Scientist: The target is a DUF7674 family protein from Vibrio vulnificus.

Target sequence: MKRSISSASFILQLIEVVPELRVVYDEHIADYDELLEHVFMADVTRFAECLFAQKSHSDTLSRLIMFIDKAYSSDDEELKELISVSFLENISKKDNTYLEFISLLSPELKLELSKYD

Starting binder: MSEEEFEEAFAVFRRLLAENADRLGGADKAFAELRRRMREEGPLTPEQKQAFVDEYERGFAEVKERRR

Colleague: All structures and binding effects here are computed, not measured.

Scientist: The first mutant has R23K and K49H. The binder's loop residue R23 salt-bridges target E89 and hydrogen-bonds to N90. Its K49, in helix 3, salt-bridges target D33, hydrogen-bonds to A30's backbone and touches D31 and Y32. Any binding benefit?

Colleague: None. It's a large predicted liability, with no reliable placement on the target. Lysine offers fewer hydrogen bonds than arginine, and histidine is mostly uncharged, so both anchors may suffer.

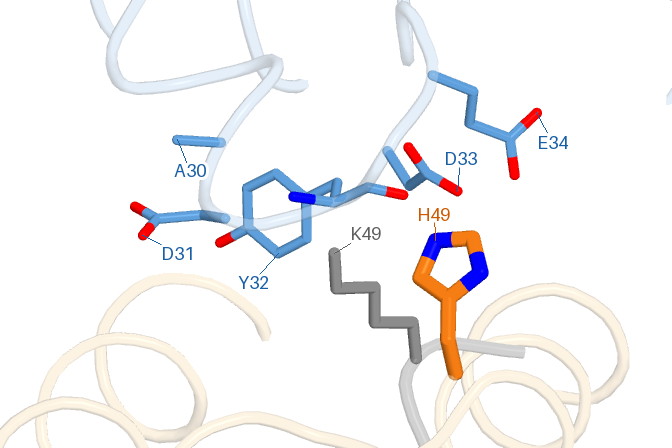
K49H near target A30, D31, Y32 and D33, with the old side chain gray, the new one orange and target residues blue. Here and below, any dashes link polar atoms that lie close in one sampled model; the description keeps to bonds found in a majority of the models.

Scientist: Binder L24 rests against target E81 and V85, while binder E57 sits near the like-charged target E34. Does L24E with E57S improve binding, or is it a liability?

Colleague: A severe predicted liability, leaving the binding mode uncertain. Putting an acid beside target E81 probably outweighs any relief near E34.

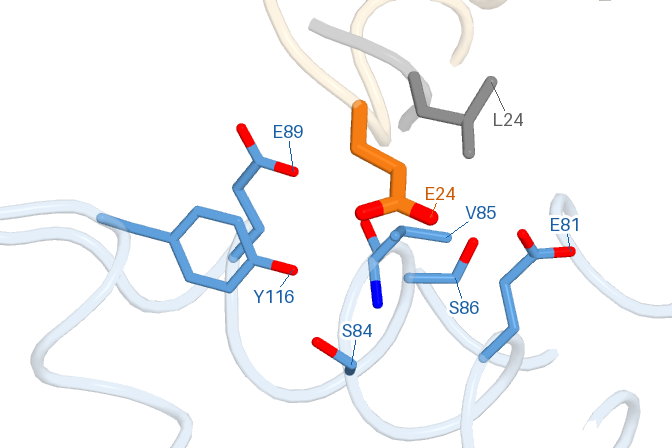
L24E, laid onto the earlier pose, near target E81, V85 and E89.

Scientist: Is Q50R with E57K harmful or helpful? Binder Q50 only grazes target E34, the acid that E57 faces.

Colleague: Helpful, the prediction says, and this becomes the baseline. K57 salt-bridges target E34, while R50 makes no lasting contact. Target Y32 now touches binder V53 instead of K49. Turning repulsion into attraction is the likely gain, though neither swap is tested alone.

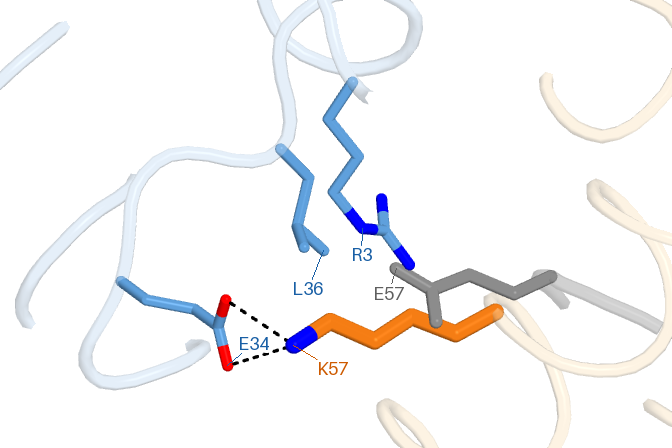
E57K near target R3, E34 and L36.

Scientist: Binder G25 skims target V85, S86 and N90, and binder K64 salt-bridges target E78 and E81. After G25I and K64I, does it bind more or less avidly?

Colleague: Less avidly, as modelled. I25 touches target N90 and I64 touches E81, but the salt bridges go, as does binder R23's hydrogen bond to N90. Hydrophobic contact seems a poor substitute for charge pairing here.

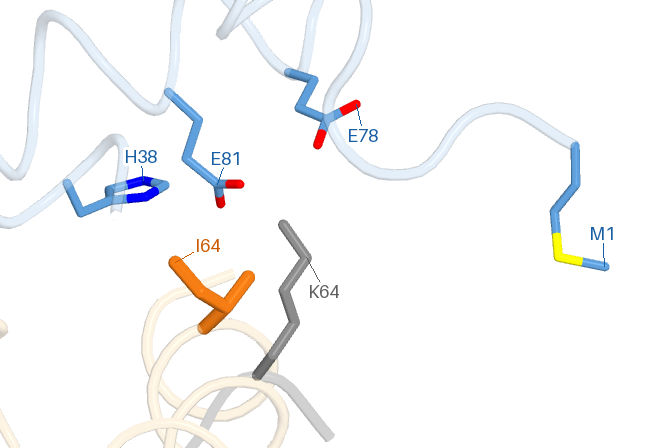
K64I near target H38, E78 and E81.

Scientist: Good or bad for binding: R23L with G25T? Both are in the loop, where R23 holds target E89 and N90, and G25 brushes the same patch.

Colleague: Very bad, by prediction, with no dependable docking. Leucine cannot form a salt bridge, and threonine may restrict a loop that glycine leaves flexible.

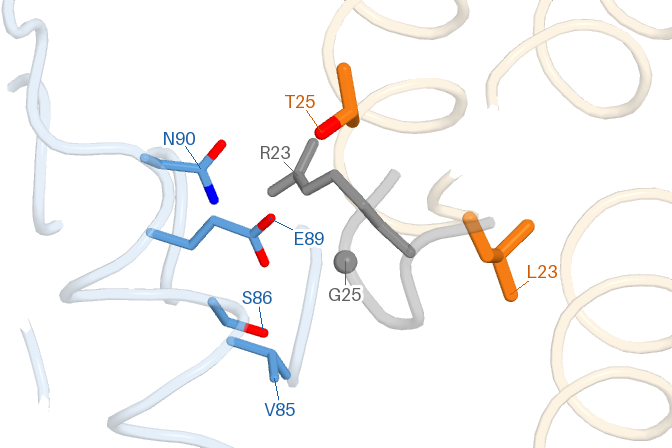
R23L and G25T near target V85, S86, E89 and N90.

Scientist: Any benefit from R23K with E65L? R23 pairs with target E89, while binder E65, in helix 3, has no regular contact.

Colleague: None; predicted binding is weaker. K23 touches target E89 but loses the salt bridge and the hydrogen bond to N90, and binder D28 sits near the like-charged target D43. L65 stays off the interface, so I suspect that charge alone cannot replace arginine's reach and shape.

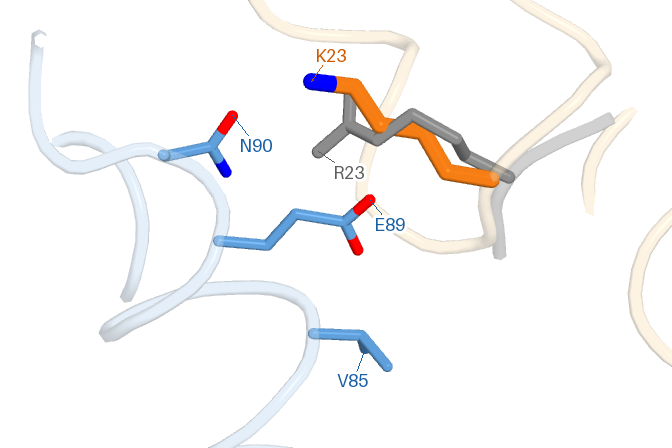
R23K near target V85, E89 and N90.

Scientist: L24 leans on target E81 and V85, and G25 lightly meets V85, S86 and N90. Is L24N with G25W an improvement or a liability?

Colleague: A predicted liability. N24 touches target E89 and hydrogen-bonds to N90, while W25 lies against H38, E81 and V85. Binder R23 loses its N90 bond and some contact with E89, so the new contacts seem to displace useful ones.

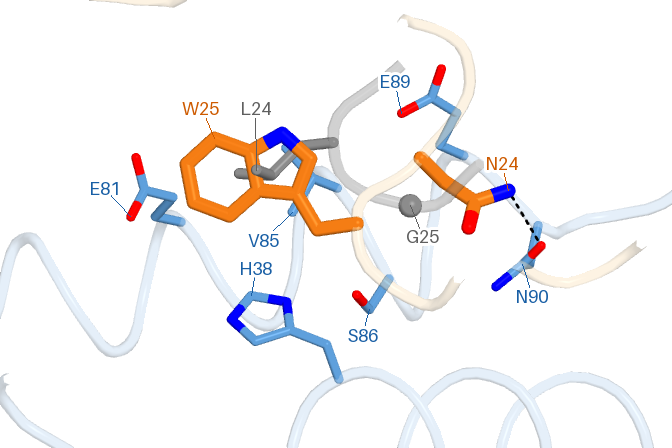
L24N and G25W near target H38, E81, V85, E89 and N90, with the old binder laid onto the new pose.

Scientist: Are L24G and K49E harmful or helpful? L24 covers target V85, and K49 engages target A30, D31 and D33.

Colleague: Very harmful, in the prediction, and no convincing complex emerges. Glycine removes the hydrophobic side chain, and glutamate would face the target's aspartates. Either could be responsible.

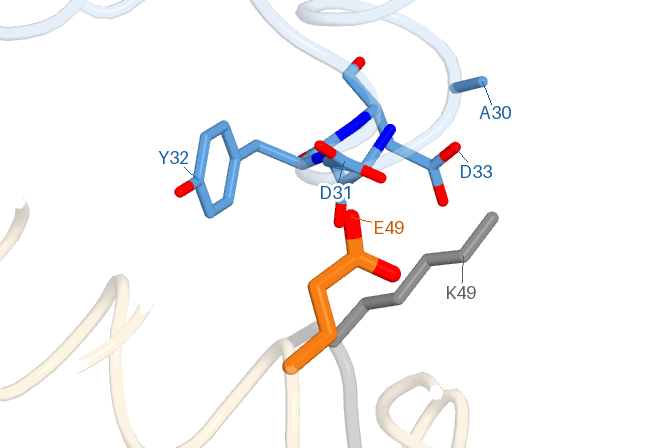
K49E near target A30, D31, Y32 and D33.

Scientist: In helix 2, binder F31 nestles against target Y32, L36 and V39, while binder A32 has no stable partner. More or less avid after F31M and A32Q?

Colleague: More avid, as computed, so both swaps join the baseline. M31 keeps target Y32 and V39 but not L36, and Q32 reaches target R46. Binder R23's bond to N90 lapses. Flexible methionine may fit more easily, or glutamine's added contact may explain the gain.

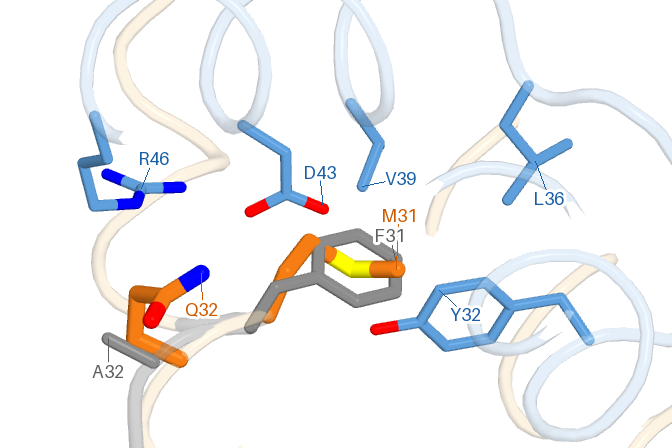
F31M and A32Q near target Y32, L36, V39 and R46.

Scientist: Good or bad: K49M with K57N? These binder lysines salt-bridge target D33 and E34, respectively.

Colleague: Predicted to be very bad. Neither replacement holds a contact, and the binder sits differently. The positive charges probably fix helix 3 against that acidic target loop.

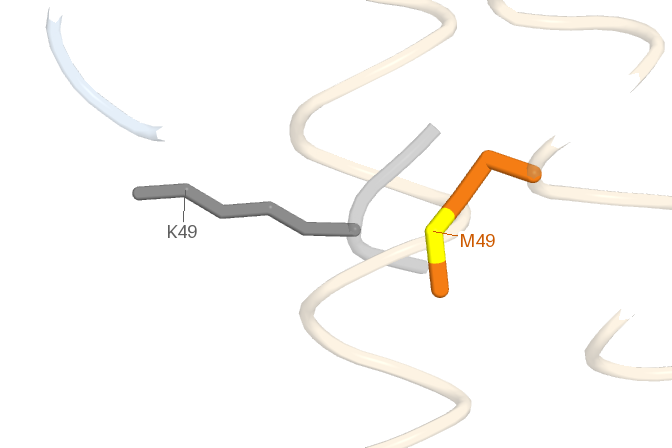
K49M, with the old binder laid onto the new pose and no target residue close enough to draw.

Scientist: L24 contacts target E81 and V85, and binder F60, in helix 3, lies against target H38. Any benefit from L24A with F60Y?

Colleague: None; modelled binding declines. Y60 keeps its contact with H38 and adds a hydrogen bond, but A24 retains only V85. The lost bulk may cost more than that bond returns.

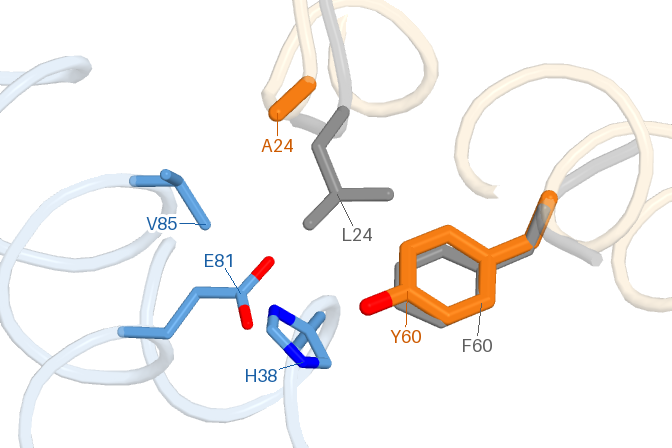
L24A and F60Y near target H38, E81 and V85.

Scientist: Binder D28, in helix 2, touches target A42 and salt-bridges R46, which binder Q32 also contacts. Do D28Y and Q32D improve binding?

Colleague: No, they're a predicted liability. Y28 keeps target A42 and hydrogen-bonds to D43, but D32 finds no partner, so neither engages R46. Binder R35 also loses its salt bridge to target D31 and hydrogen bond to Y32. An acid at 32 apparently cannot stand in for one at 28.

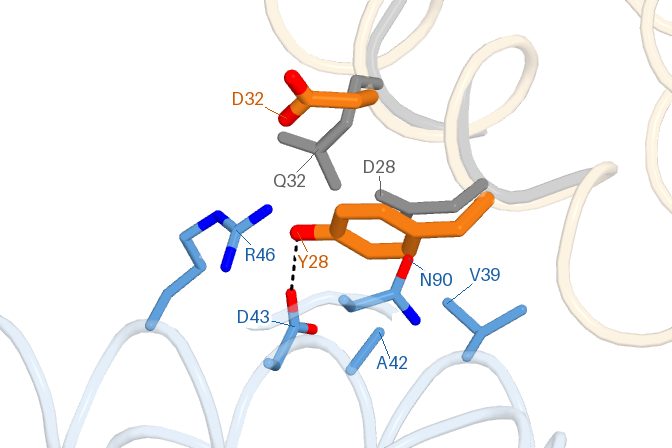
D28Y and Q32D near target A42, D43 and R46.

Scientist: Harmful or helpful: R23K with F60H? R23 bridges to target E89, and F60 rests on target H38.

Colleague: Harmful, as predicted binding goes. H60 still meets H38, but K23 scarcely reaches E89. Lysine again misses the salt bridge, though the more polar ring at 60 could contribute.

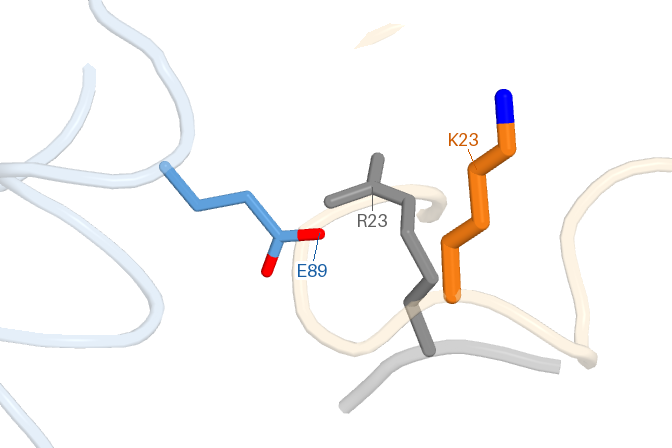
R23K near target E89.

Scientist: Binder E5, in helix 1, and A27, in helix 2, have no consistent target contacts. More or less avid after E5H and A27G?

Colleague: More avid, by the prediction, making this the baseline. Neither new residue engages the target. Binder M38 leaves target D31, and binder R35 nears the like-charged target R46. The contacts don't explain the gain.

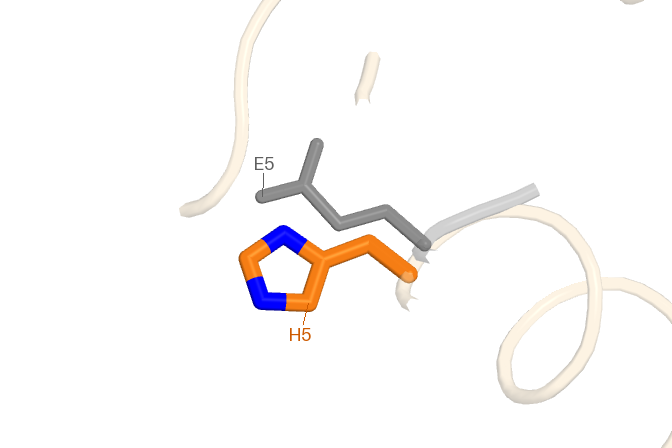
E5H, with no target residue close enough to draw.

Scientist: Binder M31 touches target Y32 and V39, and K64 pairs with target E78 and E81. Are M31F and K64A good or bad?

Colleague: Bad, as modelled. F31 regains target L36, but A64 contacts nothing, and binder R35 loses target D31 and Y32. Both mutants lacking K64 decline, which suggests its charge matters, though the restored ring may also disturb R35.

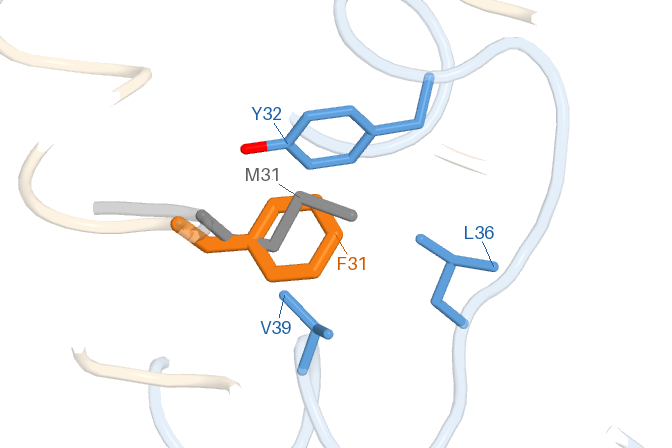
M31F near target Y32, L36 and V39.

Scientist: Any benefit from M31R with R35Y? M31 sits against target Y32 and V39. Binder R35, also in helix 2, salt-bridges target D31 and D43 and hydrogen-bonds to Y32.

Colleague: None. The predicted loss is large, and the placement is unreliable. The swaps probably put charge on a hydrophobic patch while removing it from between the target's acids.

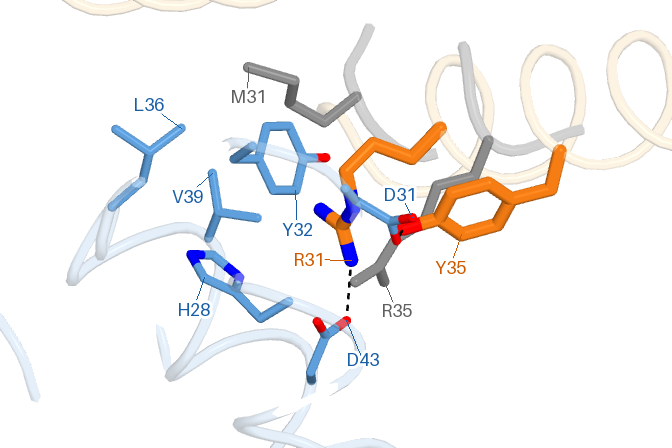
M31R and R35Y near target D31, Y32, V39 and D43.

Scientist: R23 pairs with target E89, and binder D28 with target R46. Is R23A with D28E an improvement or a liability?

Colleague: A major predicted liability. A23 loses contact. E28 leaves R46 to touch target H38 and hydrogen-bond to S86 and N90, and binder Q32 loses R46 too. The longer acid keeps the charge but apparently not the geometry, and losing the arginine may compound that.

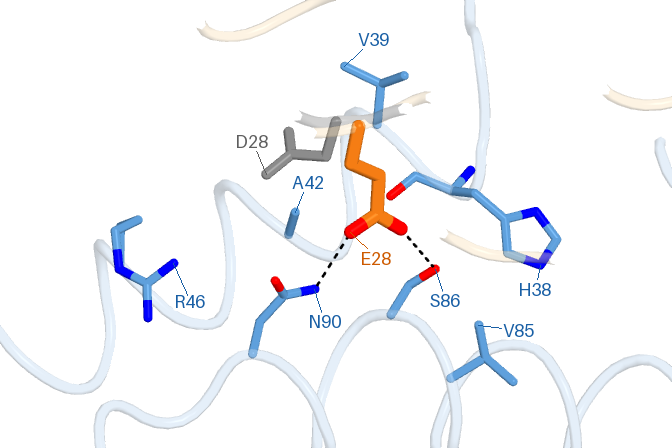
D28E near target H38, R46, S86 and N90.

Scientist: Are D28I and F60Y harmful or helpful? Binder D28 meets target A42 and R46, and F60 meets target H38.

Colleague: Strongly harmful, in the prediction. I28 touches target H38, A42 and S86, and Y60 hydrogen-bonds to H38. However, the R46 salt bridge goes, binder Q32 loses R46, and binder R35 loses target Y32. Every replacement of D28 gives up that bridge, making it a likely cause.

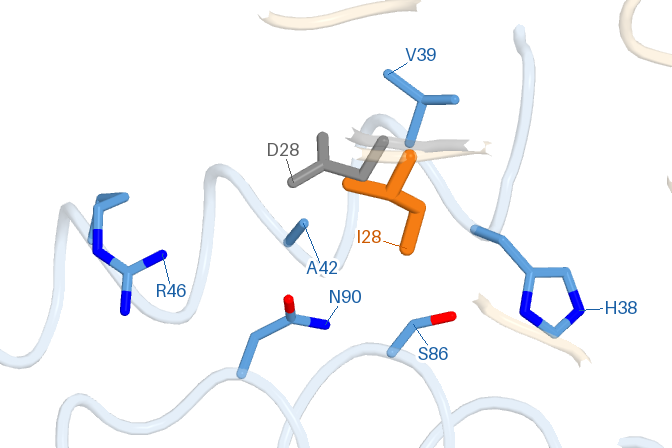
D28I near target H38, A42, R46 and S86.

Scientist: Which design is best overall?

Colleague: The one carrying E5H, A27G, F31M, A32Q, Q50R and E57K. Its predicted binding is far better than the starting binder's, and its modelled interface is confident.

Final sequence: MSEEHFEEAFAVFRRLLAENADRLGGGDKAMQELRRRMREEGPLTPEQKRAFVDEYKRGFAEVKERRR

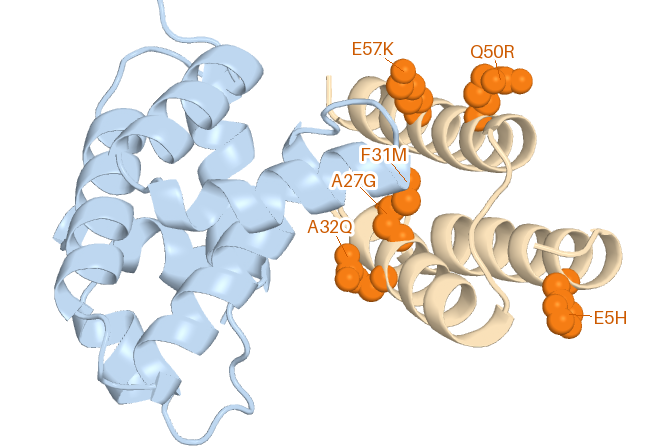
The final complex, with the target pale blue, the binder pale orange and side chains that differ from the start as orange spheres.

Scientist: What does this target want from a binder?

Colleague: The predictions favor positive charges facing its acids: binder R23 at target E89, R35 at D31 and D43, K49 at D33, K57 at E34, and K64 and R67 at E81, with K64 also reaching E78. Target R46 suits a short acid, binder D28, with Q32 alongside.

They also favor keeping the hydrophobic contacts: binder L24 on target V85, M31, V53 and Y56 across target Y32, L36 and V39, and F60 on target H38. The swaps all come in pairs, so individual roles remain inferences.

The predictions argue against lysine at binder position 23, shrinking L24, adding bulk at G25, and placing acids or an arginine on the hydrophobic contacts. Above all, they disfavor facing the target's acids with more acids, or giving up a salt bridge for extra surface contact.